# Antibody changes against nitrogen regulatory protein P-II

The target is nitrogen regulatory protein P-II from Methanomicrobiales: MKKVEAFVRVEKINDVRNAMKAMGHGSMINYDIWYRGTSREINQYNIESLYDFMPKVKVEMVVEDEHVEEIINILCESAFTGNTGDGKIFIIPVEEAIRIQTRENGDMIL

The starting antibody Fv, numbered sequentially along each chain (H: heavy, L: light; target residues have no prefix): VH: QVQLVQSGAEVKKPGSSVKVSCKASGGTINIRYAHWVRQAPGQGLEWIGRILPGGGITNYNQKFKGRATITADKSTSTAYMELSSLRSEDTAVYYCARMALKPFPLLSYWGQGTLVTVSS VL: QIQLTQSPSSLSASVGDRVTITCSASSSDSDAYWYQQKPGKAPKAWIYYTDKLASGVPSRFSGSGSGTDYTLTISSLQPEDFATYYCQQTQNDLLTFGGGTKVEIK

A model of the two together, with the target as the first chain:
């Protein structure tokens, strides 16, 4: 299993959520963050910007290995605007997942 | 690889509508935008719009808003583009296109094109 | 929705010539993408992310640019390079193509 961690534009979170739900991937954690990108992303912002950091939404999902490519595709398509600063996705191995109530473990608790 | 097969050529009268289909095979269809692009004879490429079948998300070139309707049928892996109130200047080859997983975002897959002729 | 202005609209060149095609965007917030099209055929993906060659594209092609101004360069024109080249950008969910540059044999 993997944790998919994505940083997407605030205005795209509803598109991401709707696309995930339509494909049967409704379980996710979202929260607002401030994100500082690469020097290329910073250099492409116009001089009137007062911030080093930009608002983003962090999307976190823990999914079975077989679903990772699908989740990446949904994120890329639904969060893409074409503008610099669309965000990034990180794929993180998960050693174990445990349901607190029962202490069951593995892909079944997802 | 993704393959895109479009419906056949059509001849239409001014004021009517046309609906072009694009069937996709090979790959996960519902999680990728289907794009529509047209090219009038001797002219450049013009993006019409797109749909993400998995969420029903659409975006349109403002020029076609109100006349173009892009839909998809997930069960048949088919995208549709309907253009209403046809005029002679709508005579063009209509392409469907899709981006690859790698490289992204690049329109790497194109249908064969559908000639739509609008004449009286 | 942005506008992309390609220049020139057409050019005539000889085999071996260096050819440069420009693309100017009305807003500076994206990368440029390029397509090659031959008569009667669908466009082919050519350059992505401003300077990356698509699979199978010869190394004599290169892309560059930043901000609003982008270029496609052919270092030594070959017979198979006579085609129309389109730049493209996506900004704010909307795709725009340039008007195209037809490269013809002199």
């Amino acid at each position: 299993m993997k944790k998919v961690e994505a940083f997407v534009r605030v205005e795209k979170i509803n598109d991401v959520r709707n696309a995930m739900k339509a494909m049967g991937h409704g379980s996710m954690i979202n929260y607002d963050i401030w994100y500082r990108g690469t020097s290329r992303e910073i250099n492409q912002y116009n001089i009137e910007s007062l911030y080093d950091f930009m608002p983003k939404v962090k999307v976190e999902m823990v999914v079975e290995d077989e679903h990772v490519e699908e989740i990446i595709n949904i994120l890329c398509e639904s969060a893409f605007t074409g503008n610099t600063g669309d965000g990034k996705i990180f794929i993180i191995p998960v050693e174990e997942a445990i349901r607190i109530q029962t202490r069951e473990n593995g892909d079944m608790i997802l | 690889q993704v393959q895109l097969v479009q419906s056949g050529a059509e001849v239409k009268k001014p004021g009517s509508s046309v609906k072009v289909s694009c069937k996709a095979s090979g790959g996960t269809i519902n999680i990728r935008y289907a794009h529509w692009v047209r090219q009038a004879p001797g002219q450049g490429l013009e993006w019409i719009g797109r749909i993400l079948p998995g969420g029903g998300i659409t975006n349109y070139n403002q020029k076609f808003k109100g006349r173009a309707t892009i839909t998809a049928d997930k069960s048949t892996s088919t995208a549709y583009m309907e253009l209403s109130s046809l005029r002679s200047e709508d005579t063009a080859v209509y392409y469907c296109a899709r981006m690859a997983l790698k490289p992204f975002p690049l329109l790497s897959y194109w249908g064969q094109g559908t000639l739509v002729t609008v004449s009286s | 929705q942005i506008q992309l202005t390609q220049s020139p609209s057409s050019l005539s060149a000889s085999v071996g010539d260096r050819v440069t095609i420009t693309c100017s965007a009305s807003s500076s917030d994206s990368d440029a993408y390029w397509y090659q099209q031959k008569p009667g055929k669908a466009p082919k993906a050519w350059i992505y992310y401003t300077d990356k060659l698509a699979s199978g594209v010869p190394s004599r092609f290169s892309g560059s640019g930043s901000g609003t101004d982008y270029t496609l360069t052919i270092s030594s024109l070959q017979p198979e390079d006579f085609a129309t080249y389109y730049c493209q950008q996506t900004q704010n969910d909307l795709l725009t193509f340039g008007g195209g540059t037809k490269v013809e044999i002199k």

Every structure and outcome here is a computed prediction, not a laboratory measurement.

## L:Asp93 to Asn

Problem: L:Asp93 in CDR-L3 forms a salt bridge with Lys12 and a backbone hydrogen bond with Thr81. What happens with Asn?

Solution: The change is predicted to be severely damaging, so the starting design remains the current lead. The model cannot place the mutant reliably, leaving the role of the lost charge uncertain.

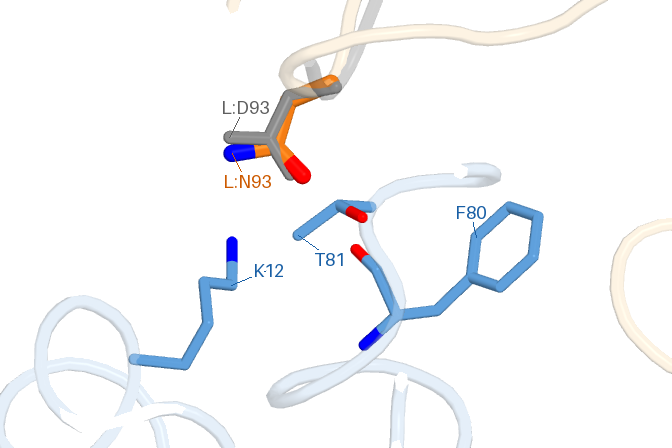
L:Asp93 to Asn, overlaid on the earlier pose, with the old side chain gray, the new orange, and target Lys12, Phe80 and Thr81 blue. In every panel, a dashed line is a polar contact in that particular model; only those that persist from model to model count as bonds in the text.

## L:Thr50 to Ala

Problem: L:Thr50 in CDR-L2 has no consistent contact with the target. Does Ala make a difference?

Solution: This mutant is less likely to bind, by the model, and is dropped. No dependable pose emerges, and the contacts offer no explanation.

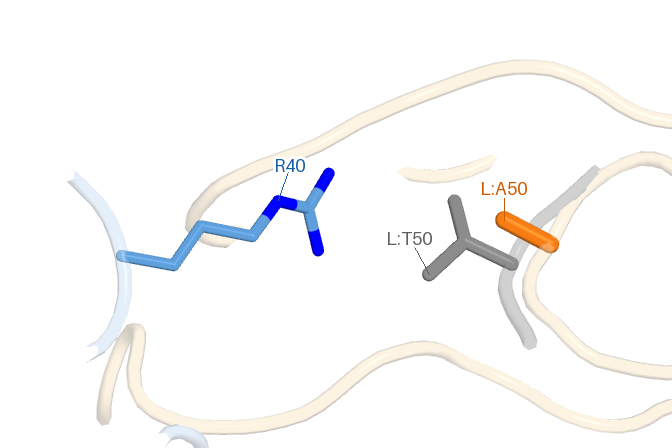
L:Thr50 to Ala, with Arg40.

## H:Tyr33 to Ser

Problem: H:Tyr33 in CDR-H1 rests against Glu77 and hydrogen-bonds to it through the backbone. How does Ser compare?

Solution: Ser is predicted to be advantageous and enters the current lead. It keeps the backbone bond and adds a side-chain bond to Glu77, suggesting that a short hydroxyl suits this carboxylate.

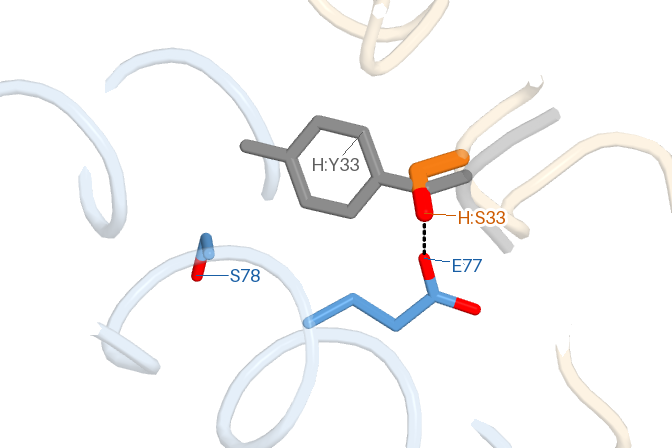
H:Tyr33 to Ser, with Glu77 and Ser78.

## L:Asp29 to Lys and L:Gln91 to Asn

Problem: L:Asp29 in CDR-L1 hydrogen-bonds to Asn83 and pairs backbones with Thr84, while L:Gln91 grazes Thr81 and Asn83. What do Lys and Asn do here?

Solution: The pair is computed to be unfavorable and is discarded. L:Asn91 bonds to Asn83, but L:Lys29 keeps only the Thr84 bond, and L:Asn92 loses its backbone bond to Asn83. The losses may outweigh the gain.

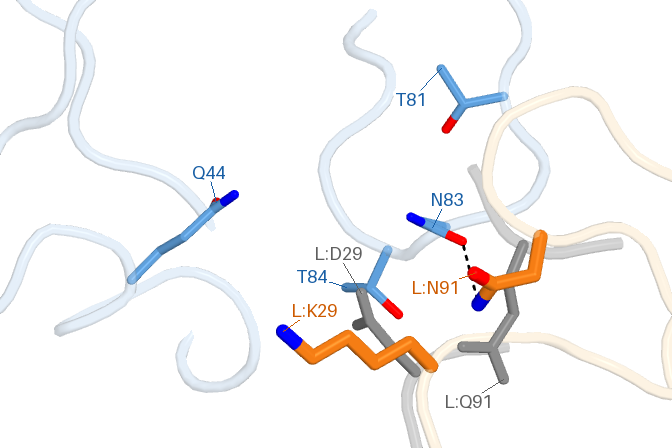
L:Asp29 to Lys and L:Gln91 to Asn, with Gln44, Thr81, Asn83 and Thr84.

## H:Phe104 to Met and L:Ser28 to Asn

Problem: H:Phe104 in CDR-H3 lies against Cys76, Glu77 and Phe80, and L:Ser28 just reaches Gln44. How do Met and Asn fare?

Solution: Together they are predicted to be very harmful, and neither is kept. There is no reliable pose. Lost aromatic packing is a plausible cause, though the two changes cannot be separated.

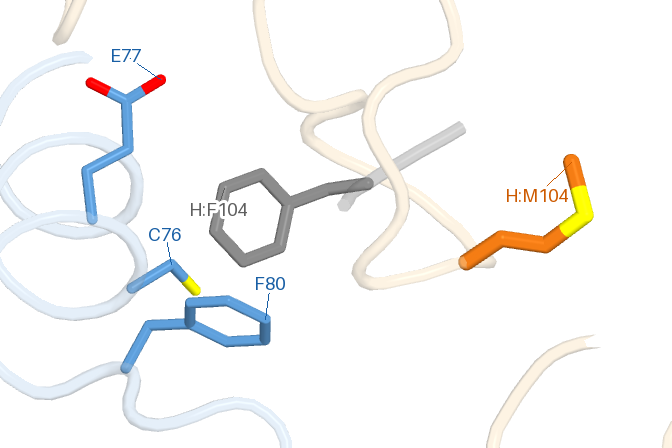
H:Phe104 to Met, with Cys76, Glu77 and Phe80.

## H:Gly54 to Val

Problem: H:Gly54 in CDR-H2 skims Asn18, Ala19 and Ala22. What follows when it becomes Val?

Solution: Predicted to be helpful, Val joins the current lead. It packs against Ala19, Ala22 and Met23, probably covering a nonpolar helical patch that Gly leaves open. H:Arg50 also gains a salt bridge and a hydrogen bond with Glu77, and H:Ile57 reaches Ser78.

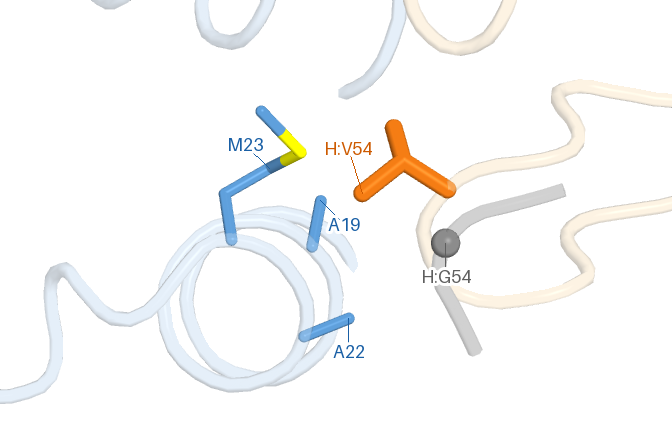
H:Gly54 to Val, with Ala19, Ala22 and Met23.

## L:Asp29 to Asn

Problem: L:Asp29 now leans on Asn83 and pairs backbones with Thr84. Does neutral Asn behave differently?

Solution: The change is predicted to be tolerated, and the current lead stands. Both contacts persist, so they apparently need no negative charge.

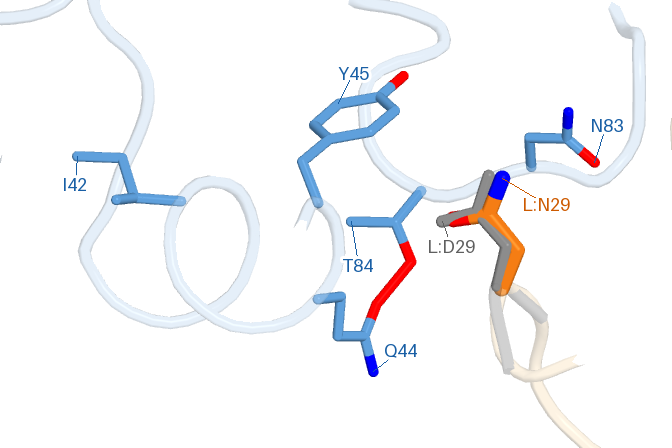
L:Asp29 to Asn, with Gln44, Asn83 and Thr84.

## H:Arg32 to Tyr

Problem: In the current lead, H:Arg32 only brushes Glu77. What does an aromatic Tyr do?

Solution: The swap is predicted to be harmless but is not adopted. Tyr meets Asn73 and L:Asp29 gains a hydrogen bond to Thr84, seemingly to little net effect.

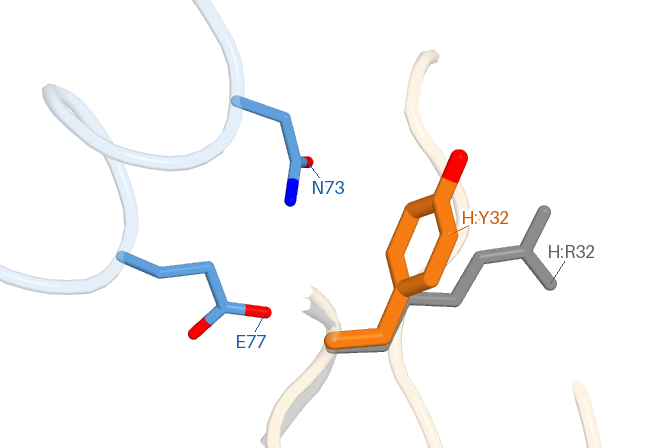
H:Arg32 to Tyr, with Asn73 and Glu77.

## H:Leu52 to Arg and L:Thr90 to Phe

Problem: H:Leu52 sits against Glu77 and Ser78, and L:Thr90 against Phe80 and Gly82. What comes of the larger Arg and Phe?

Solution: By the model, this mutant is less likely to bind, and it is set aside. H:Arg52 bonds to the backbones of Glu77 and Phe80 but approaches the positive Lys12. H:Arg50 moves away from Lys12 and loses its Glu77 bonds, while L:Phe90 retains only Phe80. The disturbed bonding around Glu77 may contribute.

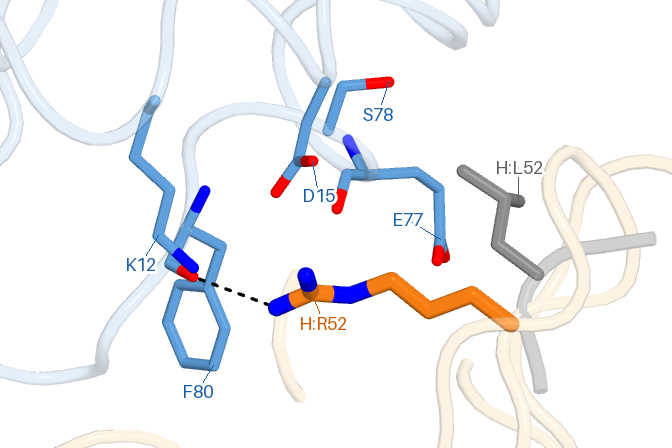
H:Leu52 to Arg, with Lys12, Glu77, Ser78 and Phe80.

## H:Ile31 to Leu and H:Leu101 to Pro

Problem: H:Ile31 nestles among Met23, Glu70, Asn73 and Ile74, and H:Leu101 touches Asn73. How do Leu and Pro compare?

Solution: The pair is computed to be neutral, leaving the current lead unchanged. H:Leu31 keeps all but Asn73, and H:Pro101 grazes Glu69 and Asn73. H:Val54 loses Ala22, while H:Arg32 picks up Asn73, perhaps compensating.

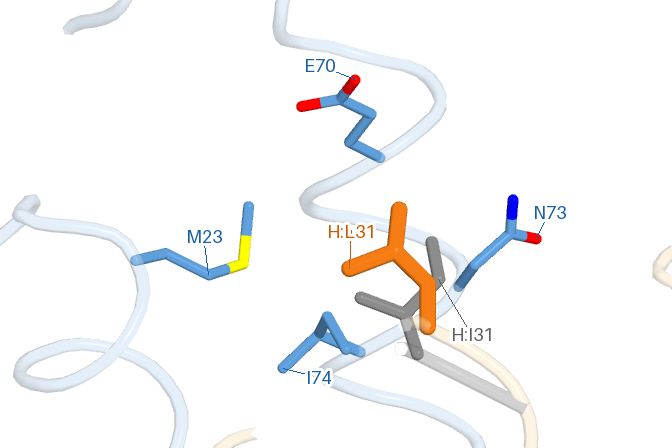
H:Ile31 to Leu, with Met23, Glu70, Asn73 and Ile74.

## H:Met99 to Ser and L:Asp93 to Ser

Problem: H:Met99 in CDR-H3 scarcely reaches Glu77. L:Asp93 has its Lys12 salt bridge, plus packing and a backbone bond with Thr81. What if both become Ser?

Solution: The combination is computed to be favorable and becomes the current lead. H:Ser99 hydrogen-bonds to Glu77, and L:Ser93 bonds to the Phe80 backbone while keeping the Thr81 bond. These gains may offset losing the salt bridge, the Thr81 packing and the contact of H:Val54 with Ala22. Neither change can be credited alone.

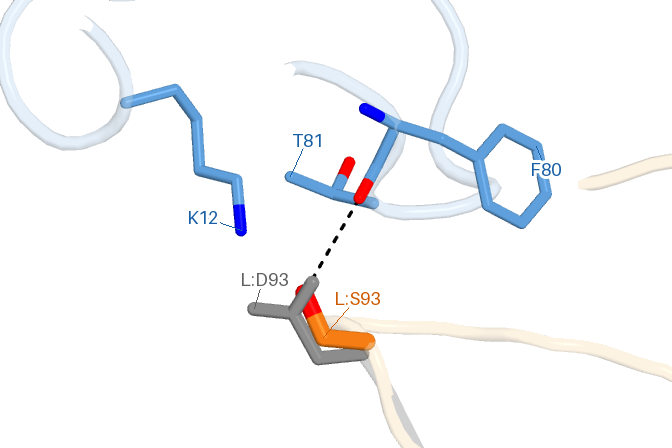
L:Asp93 to Ser, with Lys12, Phe80 and Thr81.

## H:Leu101 to His and L:Ser30 to Gln

Problem: H:Leu101 rests on Asn73, and L:Ser30 hydrogen-bonds to the Gly82 backbone. What is the effect of His and Gln?

Solution: They are predicted to be damaging together and are left behind. H:His101 contacts Glu69, Ile72 and Asn73, and the H:Ile31 backbone bonds to Asn73. However, L:Gln30 loses the Gly82 bond, and L:Asp29 leaves Asn83 and bonds differently to Thr84. A disturbed fit along this target loop may be responsible.

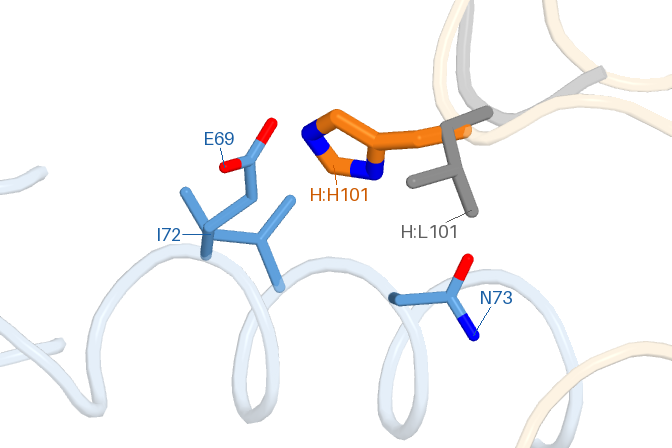
H:Leu101 to His, with Glu69, Ile72 and Asn73.

## H:Gly55 to Ala

Problem: H:Gly55 lightly touches Asn18, Ala19 and Ala22. Does the extra methyl group of Ala matter?

Solution: Ala is predicted to be tolerated, but Gly stays. Ala meets target Ala19 and H:Val54 regains Ala22, while H:Ile57 loses Ser78, possibly an even trade.

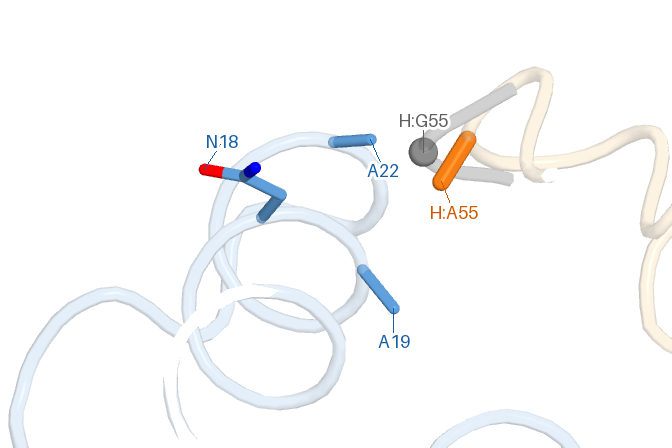
H:Gly55 to Ala, with Asn18, Ala19 and Ala22.

## H:Ile31 to Trp and L:Ser93 to Trp

Problem: H:Ile31 contacts Met23, Glu70, Asn73 and Ile74, and L:Ser93 bonds to the Phe80 and Thr81 backbones. What happens with Trp at both?

Solution: The double change is predicted to be harmful and is dropped. H:Trp31 gains a backbone bond to Asn73 but loses Met23. L:Trp93 trades its bonds for one to the Glu77 backbone and packing against Glu77 and Phe80. Although L:Gln91 bonds to Asn83, H:Leu52 and H:Ile57 leave Ser78, suggesting that the bulk shifts the fit.

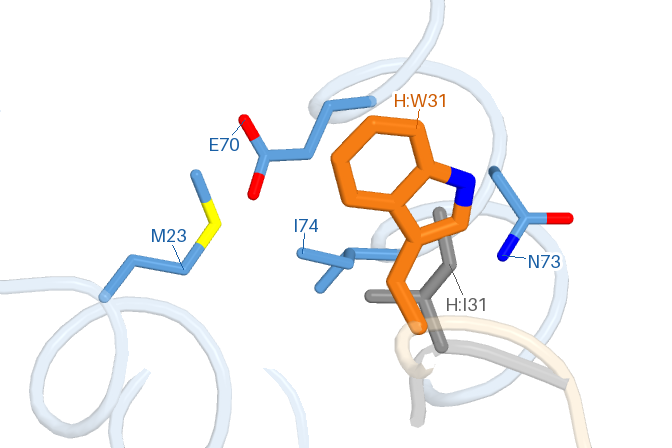
H:Ile31 to Trp, with Met23, Glu70, Asn73 and Ile74.

## H:Ile31 to Tyr

Problem: H:Ile31 still spans Met23, Glu70, Asn73 and Ile74. How does Tyr fare as a single change?

Solution: This mutant is about as likely to bind, by the model, so Ile remains. Tyr keeps only Glu70 and Asn73, which suggests some latitude here.

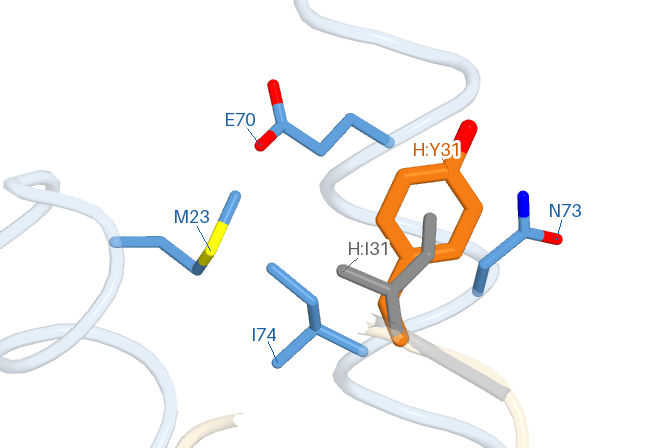
H:Ile31 to Tyr, with Met23, Glu70, Asn73 and Ile74.

## L:Asp31 to Asn

Problem: L:Asp31 in CDR-L1 forms a salt bridge with Arg40. What does uncharged Asn do?

Solution: Asn is predicted to be harmless, though it is not carried forward. It makes no lasting target contact. The salt bridge may add little, as often happens when water competes for the charges.

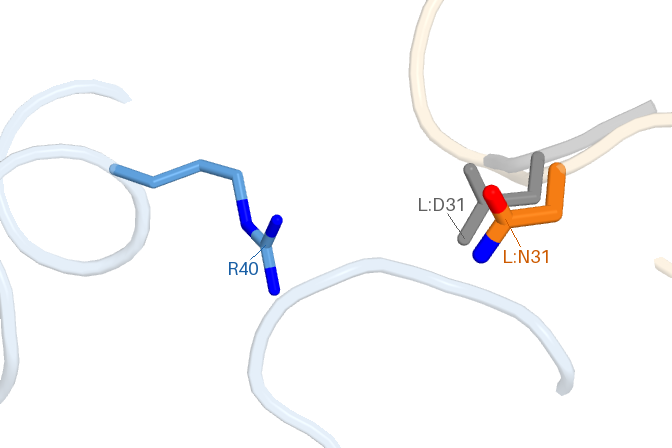
L:Asp31 to Asn, with Arg40.

## H:Val54 to Ile

Problem: H:Val54 now packs against Met23 alone. How does the slightly larger Ile compare?

Solution: The change is computed to be neutral, and Val stays. Ile covers Ala19, Ala22 and Met23, but Val probably already supplies most of the benefit.

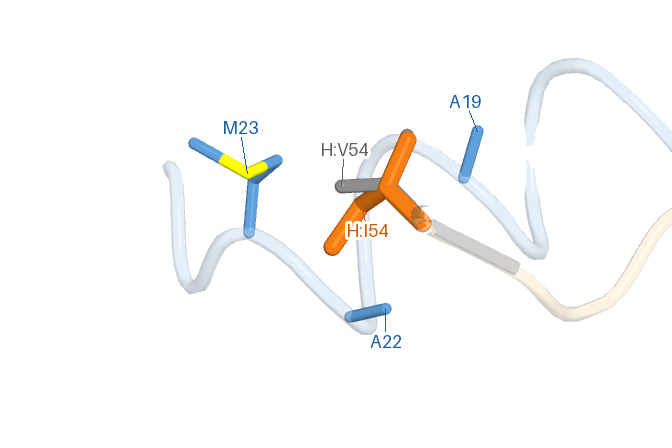
H:Val54 to Ile, with Ala19, Ala22 and Met23.

## H:Ser33 to His

Problem: H:Ser33 hydrogen-bonds to Glu77 through both backbone and side chain. What happens with His?

Solution: His is computed to be strongly unfavorable, so Ser remains. It keeps both bonds and adds further contact with Glu77, but H:Arg50 loses its Glu77 bonds and H:Ile57 leaves Ser78. As with Tyr, the ring may crowd out neighboring interactions.

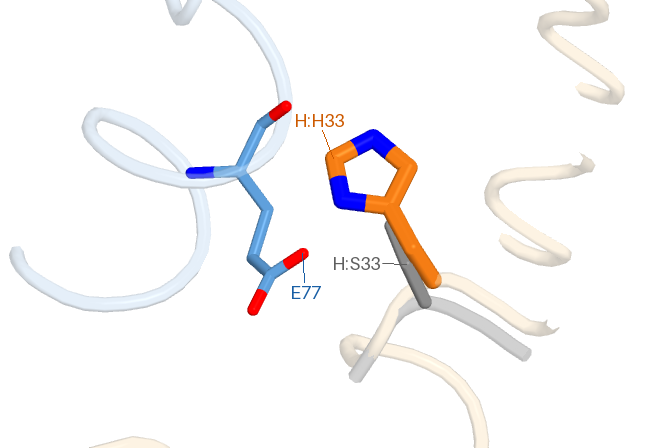
H:Ser33 to His, with Glu77.

## The final design and what the target wants

The best design overall: VH: QVQLVQSGAEVKKPGSSVKVSCKASGGTINIRSAHWVRQAPGQGLEWIGRILPVGGITNYNQKFKGRATITADKSTSTAYMELSSLRSEDTAVYYCARSALKPFPLLSYWGQGTLVTVSS VL: QIQLTQSPSSLSASVGDRVTITCSASSSDSDAYWYQQKPGKAPKAWIYYTDKLASGVPSRFSGSGSGTDYTLTISSLQPEDFATYYCQQTQNSLLTFGGGTKVEIK

It carries H:Tyr33 to Ser, H:Gly54 to Val, H:Met99 to Ser and L:Asp93 to Ser. By the model, it is far more likely to bind than the start, with moderate confidence in its interface.

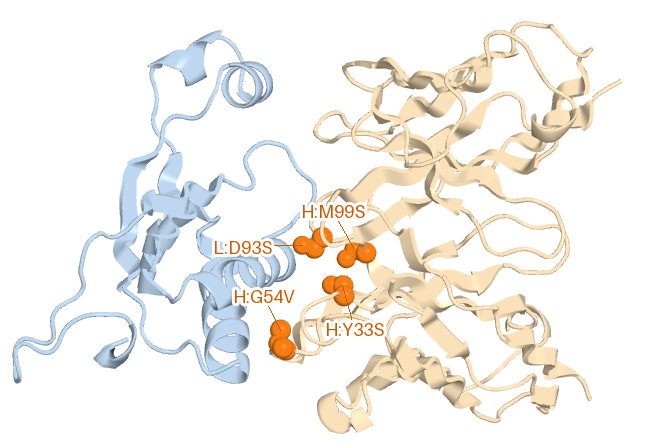
The final complex, with the target pale blue, the binder pale orange and side chains that differ from the start as orange spheres.

The predictions favor surrounding the helical Glu77 with polar partners: a small hydroxyl at H:Ser33, the positive H:Arg50 and possibly H:Ser99. They also favor a branched nonpolar side chain at H:54, Val or Ile, against Met23, and probably an aromatic H:Phe104 against Cys76, Glu77 and Phe80.

Along the target loop from Phe80 to Thr84, the preferred designs use compact polar residues, including L:Ser30, L:Asn92 and L:Ser93, to hydrogen-bond with the backbone. Positions H:31, H:32 and H:55 allow some variety, and the charge on either L:Asp29 or L:Asp31 appears dispensable.

The predictions argue against rings at H:33, Asn at L:93 and Ala at L:50. Paired changes also cast doubt on Arg at H:52 and on long or bulky side chains facing the loop, where new contacts tend to come at the expense of existing ones.